User: Which surface of the target does this nanobody cover? The target is an Lcl C-terminal domain-containing protein from Campylobacterales.

Target sequence: MKRITATTLLCTTLLFAASSKIDDKTGLIWQDDQNMQQEFSYEKAKTYCENLKVDGYTDWRLPTLKELATILDLRVDRPALKPGFNIRLSERFWTATPNAAKPKEAWVISFSYGEIESYPVRREYNVRCVRNAKKRK

Starting binder sequence: QVQLQESGGGLVQAGGSLRLSCAGSGRLSDSLAIAWFRQAPGKEREFVSSIRLSDDSTVYRDSVKGRFTIARDNAANAVYLQMNSLKPEDTAVYYCAATSRFELRTYWGQGTQVTVSS

Folding the sequences together gives this model.
């Protein structure tokens, strides 16, 4: 006797959050998908961004300290992040900027409060990849 | 570059009060955000309160709201943390931190011990 369980697949219209965000003031496009939860060591963070495919783009990279600081907003708390960006988890994000005074460290921004510190490259932190939005000719 | 020095820590009975001060060796620029953090033994450092010096807006950790007050003292080139209704759970080393967007750095003080006995 076969049991036929009618599983009604409710095909709802899914409203997807944007997976990237343009910052018009800087001409940068930021990764902003719901899957920004994995942490990486410094070198793996760079490779992750180089291999990222989001919103049909493949030219992602780890931001410099100066670039990542453009989305830091010390006027707000938790997260200390410009309005309109998604925050998922974890407070600390790698930058591609090494600490020249400490060769085995690279700069990290915490978005819980806006802390800027360097950490050993073996530590694992979050990544928010970036790309250039515009080529002006 | 800013050097920060905390003071005002000590031992107090539960329900008591302390005032911590964070003094800068150089001018505390309006571009800074000044924050208090605390760290109890065996725990990670946690945020307590902050003030933005550009507009004096303040933020508090939920567990200290209504008990702690952060404020600027321009005459002393300092920021203070008034801590009222202290609980044993507030026992920690308290650190002052200044974050500068201009220098892209956070500066930390050496910390001051707060101990709340039951």
């Amino acid at each position: 006797m076969k049991r036929i369980t009618a599983t009604t697949l409710l095909c709802t219209t899914l409203l997807f959050a944007a997976s990237s965000k343009i910052d018009d003031k800087t001409g940068l496009i930021w990764q902003d998908d719901q899957n920004m939860q994995q942490e990486f060591s410094y070198e793996k963070a760079k490779t992750y961004c180089e291999n990222l495919k989001v919103d049909g783009y493949t030219d992602w990279r780890l931001p410099t300290l100066k670039e990542l600081a453009t989305i830091l907003d010390l006027r707000v708390d938790r997260p200390a992040l410009k309005p309109g960006f998604n925050i998922r988890l974890s407070e600390r994000f790698w930058t591609a900027t090494p600490n020249a005074a400490k060769p085995k460290e690279a700069w990290v921004i915490s978005f819980s409060y806006g802390e800027i510190e360097s950490y050993p490259v073996r530590r694992e932190y979050n990544v928010r990849c970036v790309r250039n939005a515009k080529k002006r000719k | 570059q800013v050097q920060l020095q905390e003071s005002g820590g000590g031992l107090v009975q539960a329900g008591g009060s302390l005032r911590l001060s964070c003094a800068g060796s150089g001018r505390l620029s309006d571009s800074l955000a000044i924050a208090w953090f605390r760290q109890a033994p065996g725990k990670e450092r946690e945020f307590v309160s902050s003030i933005r010096l550009s507009d004096d807006s303040t933020v508090y950790r939920d567990s200290v709201k209504g008990r702690f007050t952060i404020a600027r003292d321009n005459a002393a080139n300092a920021v203070y943390l008034q801590m009222n209704s202290l609980k044993p759970e507030d026992t920690a080393v308290y650190y002052c931190a200044a974050t500068s967007r201009f220098e892209l750095r956070t500066y930390w003080g050496q910390g001051t011990q707060v101990t709340v006995s039951s």

Model: It covers a helical patch formed by target Leu65, Lys66 and Ala69, a loop carrying Leu72, Leu74, Arg75 and Asp77, and a stretch from Tyr113 into the strand holding Glu115, Ile116 and Glu117. The binder's CDR3 reaches the helix and strand, all three CDRs meet the loop, and framework residues lie against target Tyr113, Glu115 and Glu117.

Numbering is sequential along each chain and follows no antibody scheme. All structures and binding effects here are computed predictions, not laboratory measurements.

User: Consider A33F+T106I. Does it raise, lower, or preserve binding to the target?

Model: Lowers it, by prediction. In the parent sequence, meaning the best design so far, CDR1 Ala33 rests against target Leu74, and CDR3 Thr106 hydrogen-bonds to the backbone of target Ile116. The candidate has no reliable bound arrangement. Phenylalanine may crowd the loop, and isoleucine lacks threonine's hydroxyl, but the effects cannot be separated. Neither edit is kept.

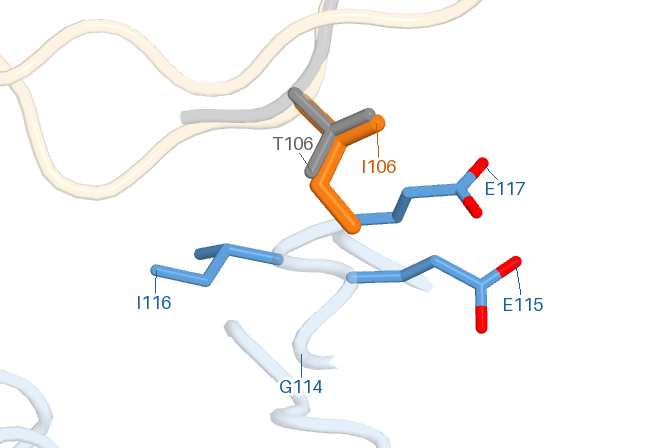
T106I is overlaid on the parent's pose near target Glu115, Ile116 and Glu117, with the old side chain gray, the new one orange and target residues blue. Dashes in these pictures mark polar contacts in a single prediction; only those that persist from model to model count as bonds in the text.

User: Give me a call on L104R: keep, cut, or indifferent?

Model: Cut; predicted binding worsens sharply. Binder Leu104, in CDR3, nestles against Leu65 and Lys66 of the target helix. With arginine there, the binder cannot be placed with confidence. A plausible reason is that a positive charge suits neither the nonpolar leucine nor the positive lysine opposite it.

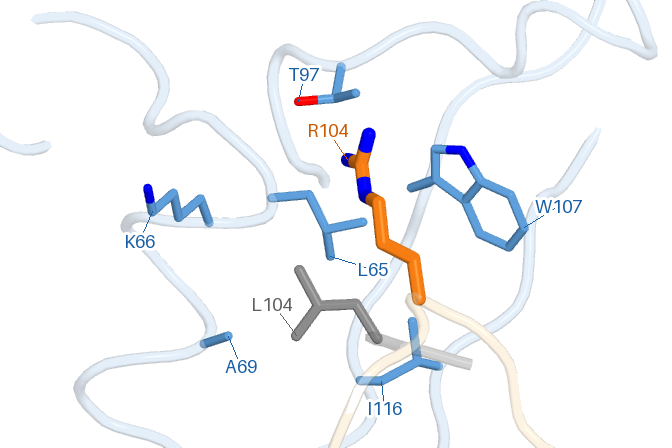
L104R is overlaid on the parent's pose beside target Leu65, Lys66 and Ala69.

User: Does T99R strengthen the binding of the binder to the target?

Model: No, modelled binding gets weaker, so the parent sequence stays. Binder Thr99, in CDR3, touches target Leu74. The candidate's placement is too uncertain to assign new contacts, though a long, charged side chain is probably hard to accommodate against that hydrophobic residue.

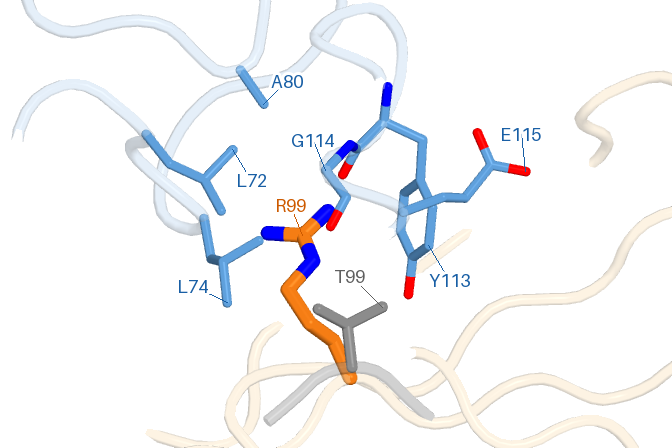
T99R is superimposed on the parent's pose among target Leu72, Leu74 and Tyr113.

User: True or false: compared with the parent sequence, L104F changes binding very little.

Model: False; computed binding deteriorates greatly, and the edit is dropped. The binder's leucine fits against target Leu65 and Lys66, whereas phenylalanine yields no dependable pose. Both are hydrophobic, which suggests that shape matters too: a broad, rigid ring may not fit where a branched chain does.

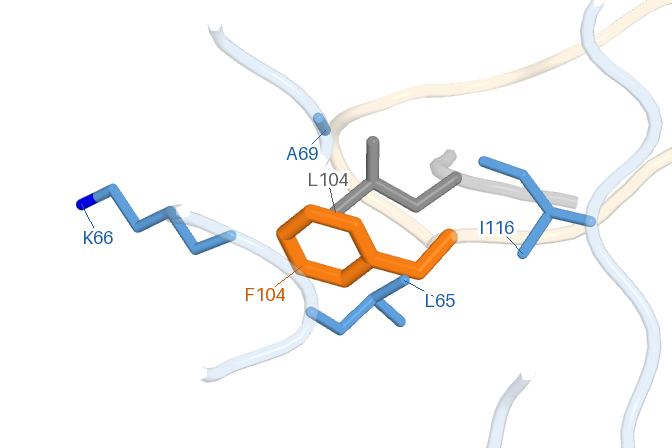
L104F is shown with target Leu65, Lys66, Ala69 and Ile116.

User: Pick the right word for the L104E candidate's binding: stronger or weaker?

Model: Weaker, by a wide predicted margin, so leucine stays. Glutamate could in principle pair with target Lys66, but no trustworthy complex emerges to support that. Giving up nonpolar contact with target Leu65 and the hydrocarbon stem of Lys66 probably costs more than an opposite charge can repay.

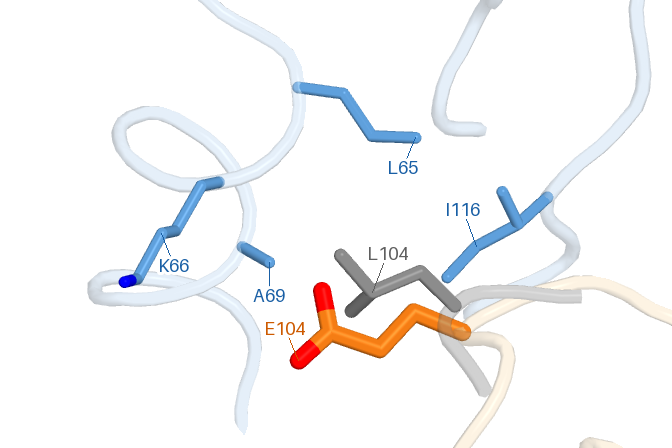
L104E is overlaid on the parent's pose next to target Leu65, Lys66 and Ala69.

User: Consider R52I. Does it raise, lower, or preserve binding?

Model: Raises it substantially in the prediction, and this becomes the parent sequence. Binder Arg52, in CDR2, lies against target Leu74 and Arg75 and hydrogen-bonds to the latter's backbone, but it also brings two positive charges together. Isoleucine touches both residues without the hydrogen bond or the charge, so relief of repulsion is a likely explanation.

Elsewhere, binder Leu32 gains contact with target Leu74, and binder Leu104 with target Ala69. Binder Thr99 eases off target Leu74, and binder Arg101 loses its hydrogen bonds to the backbone of target Ala69 and Leu72.

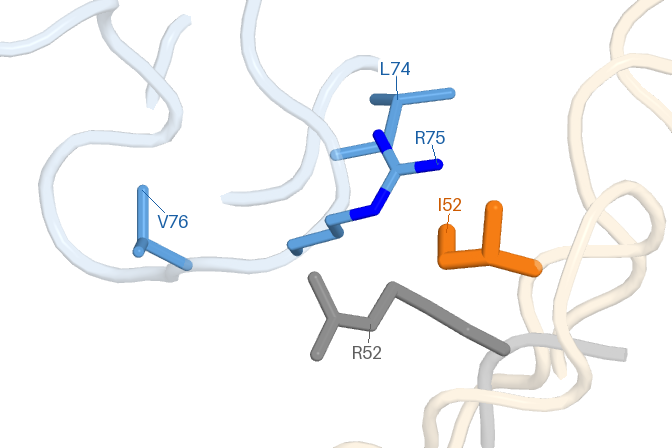
R52I is shown beside target Leu74, Arg75 and Val76.

User: Give me a call on L104F+T106W: keep, cut, or indifferent?

Model: Cut; expected binding is far worse. In the parent sequence, Leu104 meets target Leu65, Lys66 and Ala69, while Thr106 bonds to the backbone of target Ile116. The candidate has no credible docking position. Two bulky rings may overfill this side of CDR3, although their shares of the loss are unknown.

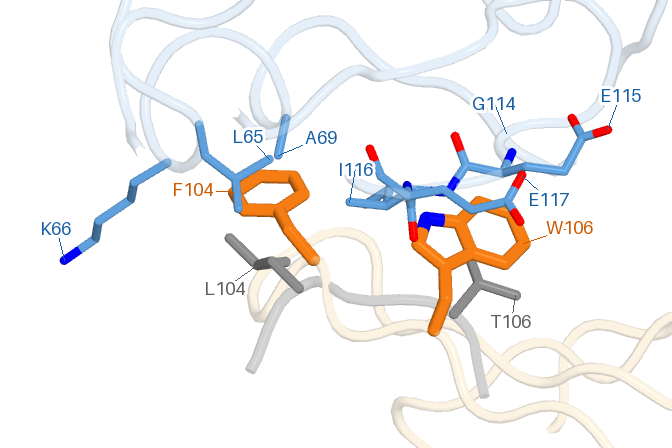
L104F+T106W is overlaid on the parent's pose near target Leu65, Lys66, Ala69 and Ile116.

User: Does L32I+T106A strengthen binding?

Model: No, predicted binding gets much weaker, and both edits are discarded. Binder Leu32, in CDR1, leans on target Leu74, and isoleucine moves its branch point closer to the backbone. Alanine removes the hydroxyl from binder Thr106, beside target Ile116. Either change could matter, and the candidate's pose is too uncertain to show which contacts survive.

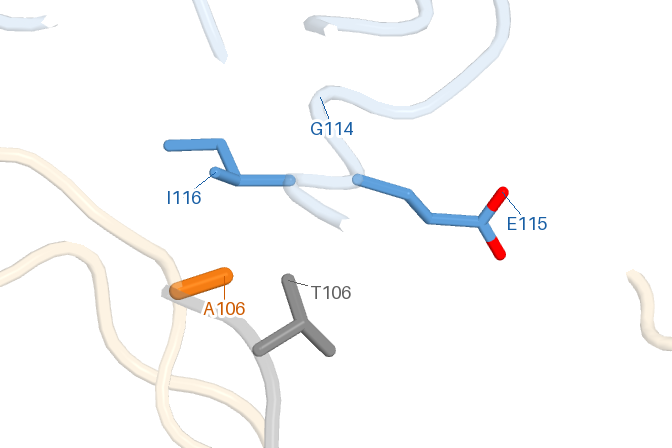
T106A is shown with target Gly114, Glu115 and Ile116.

User: True or false: now that the parent sequence carries R52I, L104F changes binding very little.

Model: False; modelled binding again deteriorates greatly, and leucine is retained. This time the contacts can be read: binder Leu104 touches target Leu65, Lys66 and Ala69, while phenylalanine keeps only Ala69. That supports the idea that the ring fits this helix poorly.

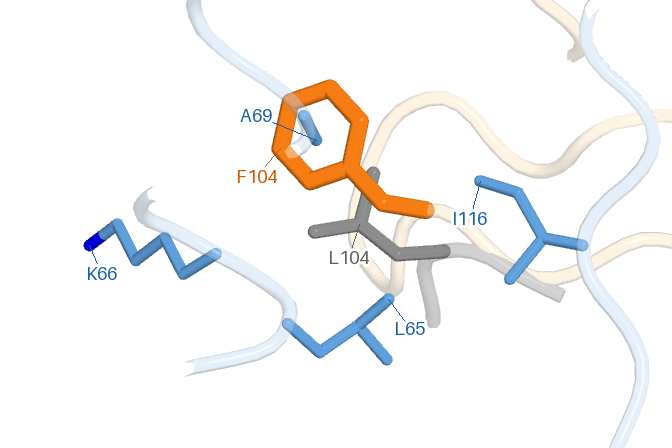
L104F appears alongside target Leu65, Lys66, Ala69 and Ile116.

User: Pick the right word for the A33T+D55S candidate's binding: stronger or weaker?

Model: Much weaker, as computed, so neither edit stays. Threonine at binder position 33 makes fuller contact with target Leu74, which alanine now only grazes, but binder Leu32 loses its contact there. In CDR2, Asp55 forms a salt bridge with target Arg75, whereas serine finds no lasting partner. Losing that charge pair is a plausible cost, though neither edit is tested alone.

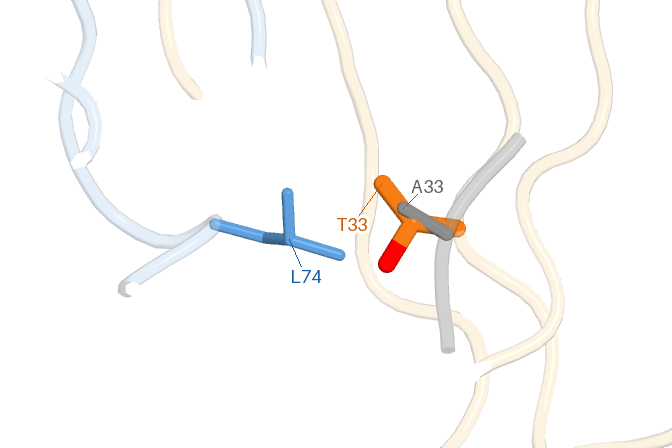
A33T is shown next to target Leu74.

User: Consider R101L+F102K. Does it raise, lower, or preserve binding?

Model: Raises it, according to the prediction, and both edits enter the parent sequence. Beforehand, neither CDR3 residue holds a consistent target contact. Binder Leu101 now reaches target Leu74, while binder Lys102 remains unengaged. Contacts lapse between binder Leu32 and target Leu74, and between binder Leu104 and target Ala69. The new leucine pairing may explain the gain, but an indirect contribution from F102K cannot be excluded.

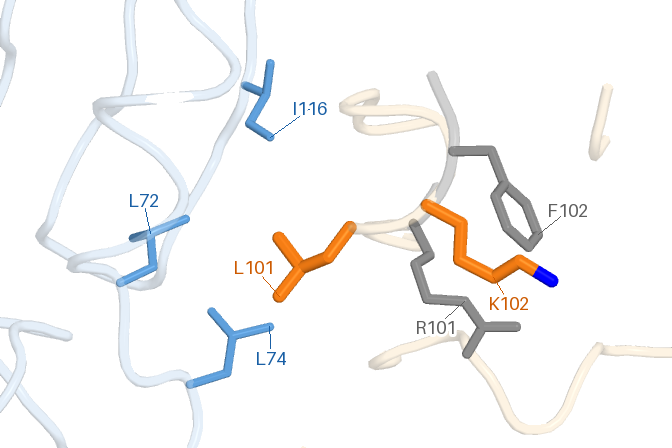
R101L+F102K is shown with target Leu72, Leu74 and Ile116.

User: Give me a call on T99I+L104I: keep, cut, or indifferent?

Model: Keep both; predicted binding improves. Binder Thr99 only brushes target Leu74 and Gly114, whereas isoleucine settles against Leu74 and Tyr113. At binder position 104, isoleucine retains leucine's contacts with target Leu65 and Lys66 but gives up one with Ile116.

Binder Glu44 also gains a salt bridge to target Arg92, binder Phe47 meets target Asp77, and binder Ser50 hydrogen-bonds to target Tyr113. Binder Arg105 leaves target Trp107, and binder Thr106 loses its backbone-to-backbone bond with target Ile116 while keeping its side-chain bond. Fuller hydrophobic packing may underlie the improvement, but the credit belongs to the pair.

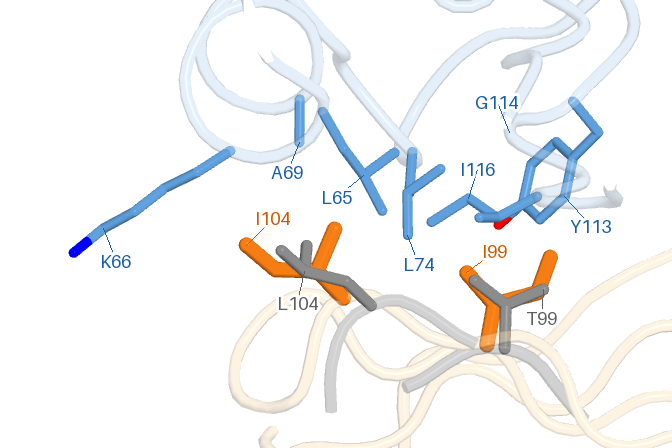
T99I+L104I is shown among target Leu65, Lys66, Leu74 and Tyr113.

User: Does T106V strengthen binding?

Model: No, computed binding gets far weaker, so threonine stays. Valine is nearly the same shape, with a methyl replacing the hydroxyl. It still touches target Ile116, but the hydrogen bond to that residue's backbone disappears and the binder shifts. Binder Ala35 and Ser50 lose their respective packing and hydrogen bond with target Tyr113, and binder Phe47 leaves target Asp77, while binder Asp62 gains a salt bridge to target Arg78. This single edit suggests that the hydroxyl helps align the wider interface.

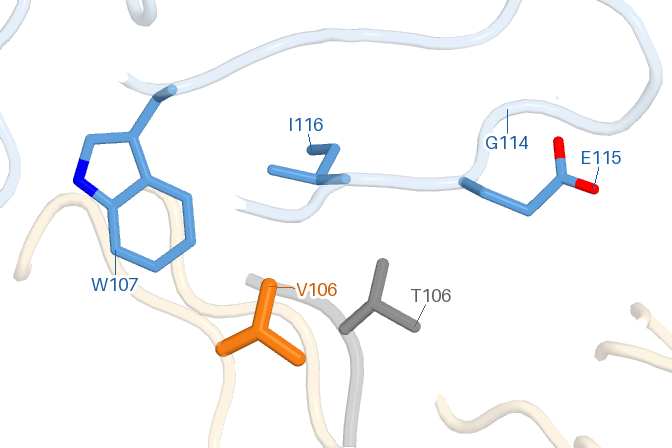
T106V is shown beside target Trp107, Gly114, Glu115 and Ile116.

User: True or false: compared with the parent sequence, R105W+T106I changes binding very little.

Model: False; expected binding deteriorates severely, and the pair is rejected. Binder Arg105 only skims target Ile116, while binder Thr106 both touches it and bonds to it. Neither replacement makes a stable target contact.

Binder Ala35, Arg45 and Phe47 lose their links to target Tyr113, Glu117 and Asp77, respectively. Binder Asp62 pairs with target Arg78 and binder Leu101 reaches target Leu72, without making up the loss. The missing hydroxyl is a reasonable suspect given T106V, though R105W is not isolated.

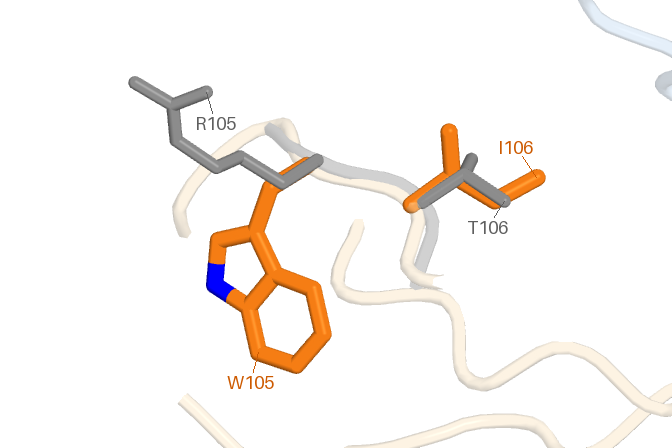
R105W+T106I is shown with the parent binder laid onto the candidate's pose and no target residue near enough to draw.

User: Pick the right word for the S57W+R105W candidate's binding: stronger or weaker?

Model: Stronger, in the prediction, and both edits are carried forward. Binder Ser57, in CDR2, hydrogen-bonds to target Arg75. Tryptophan bonds to that residue's backbone and also lies against it, and aromatic rings generally make good partners for arginine. Binder Trp105, like the arginine it replaces, hardly reaches target Ile116.

Binder Leu101 gains target Leu72, while binder Arg45 comes near the like charge of target Arg92. The contacts point toward S57W as the source of the gain, but no candidate tests it alone.

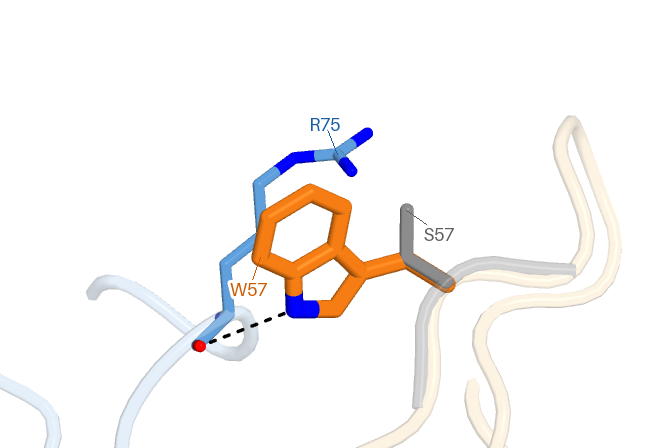
S57W is shown next to target Arg75.

User: Which design comes out best overall?

Model: The one carrying R52I+S57W+T99I+R101L+F102K+L104I+R105W. Its predicted binding is far better than that of the start, and its interface is modelled with confidence.

Final binder sequence: QVQLQESGGGLVQAGGSLRLSCAGSGRLSDSLAIAWFRQAPGKEREFVSSIILSDDWTVYRDSVKGRFTIARDNAANAVYLQMNSLKPEDTAVYYCAAISLKEIWTYWGQGTQVTVSS

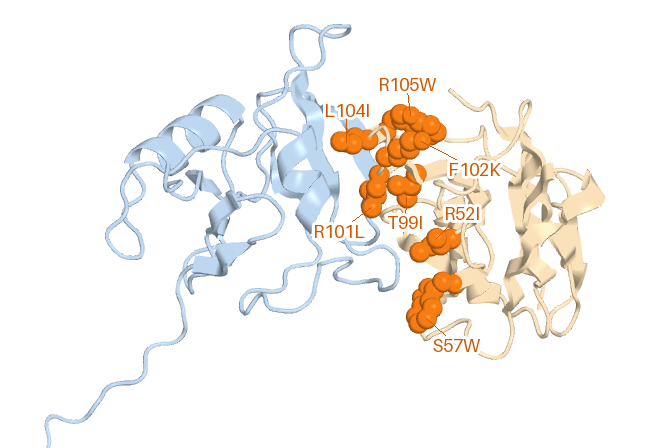
The whole final complex is shown with the target pale blue, the binder pale orange and side chains that differ from the start as orange spheres.

User: What does this target want from a binder?

Model: The predictions favor branched nonpolar side chains around target Leu74, supplied by binder Ile52, Ile99 and Leu101. Around target Arg75, they favor an uncharged residue at binder position 52, acidic Asp55 and aromatic Trp57. Support for the residues chosen at binder positions 55, 57, 99 and 101 comes from paired edits, so it is less certain.

On the target helix, they favor leucine or isoleucine at binder position 104. Along the strand, they favor binder Thr106, with its hydroxyl bonded to the backbone of target Ile116. Binder Ala35, Phe37, Phe47, Ser50 and Val59 surround target Tyr113, binder Glu44 pairs with target Arg92, and binder Arg45 and Trp108 engage target Glu117, although no edit tests these positions.

The predictions argue against arginine at binder positions 52 and 99, a charge or a phenyl ring at 104, and losing the hydroxyl at 106. Extra bulk at 33 also looks doubtful, though it is only tried in pairs.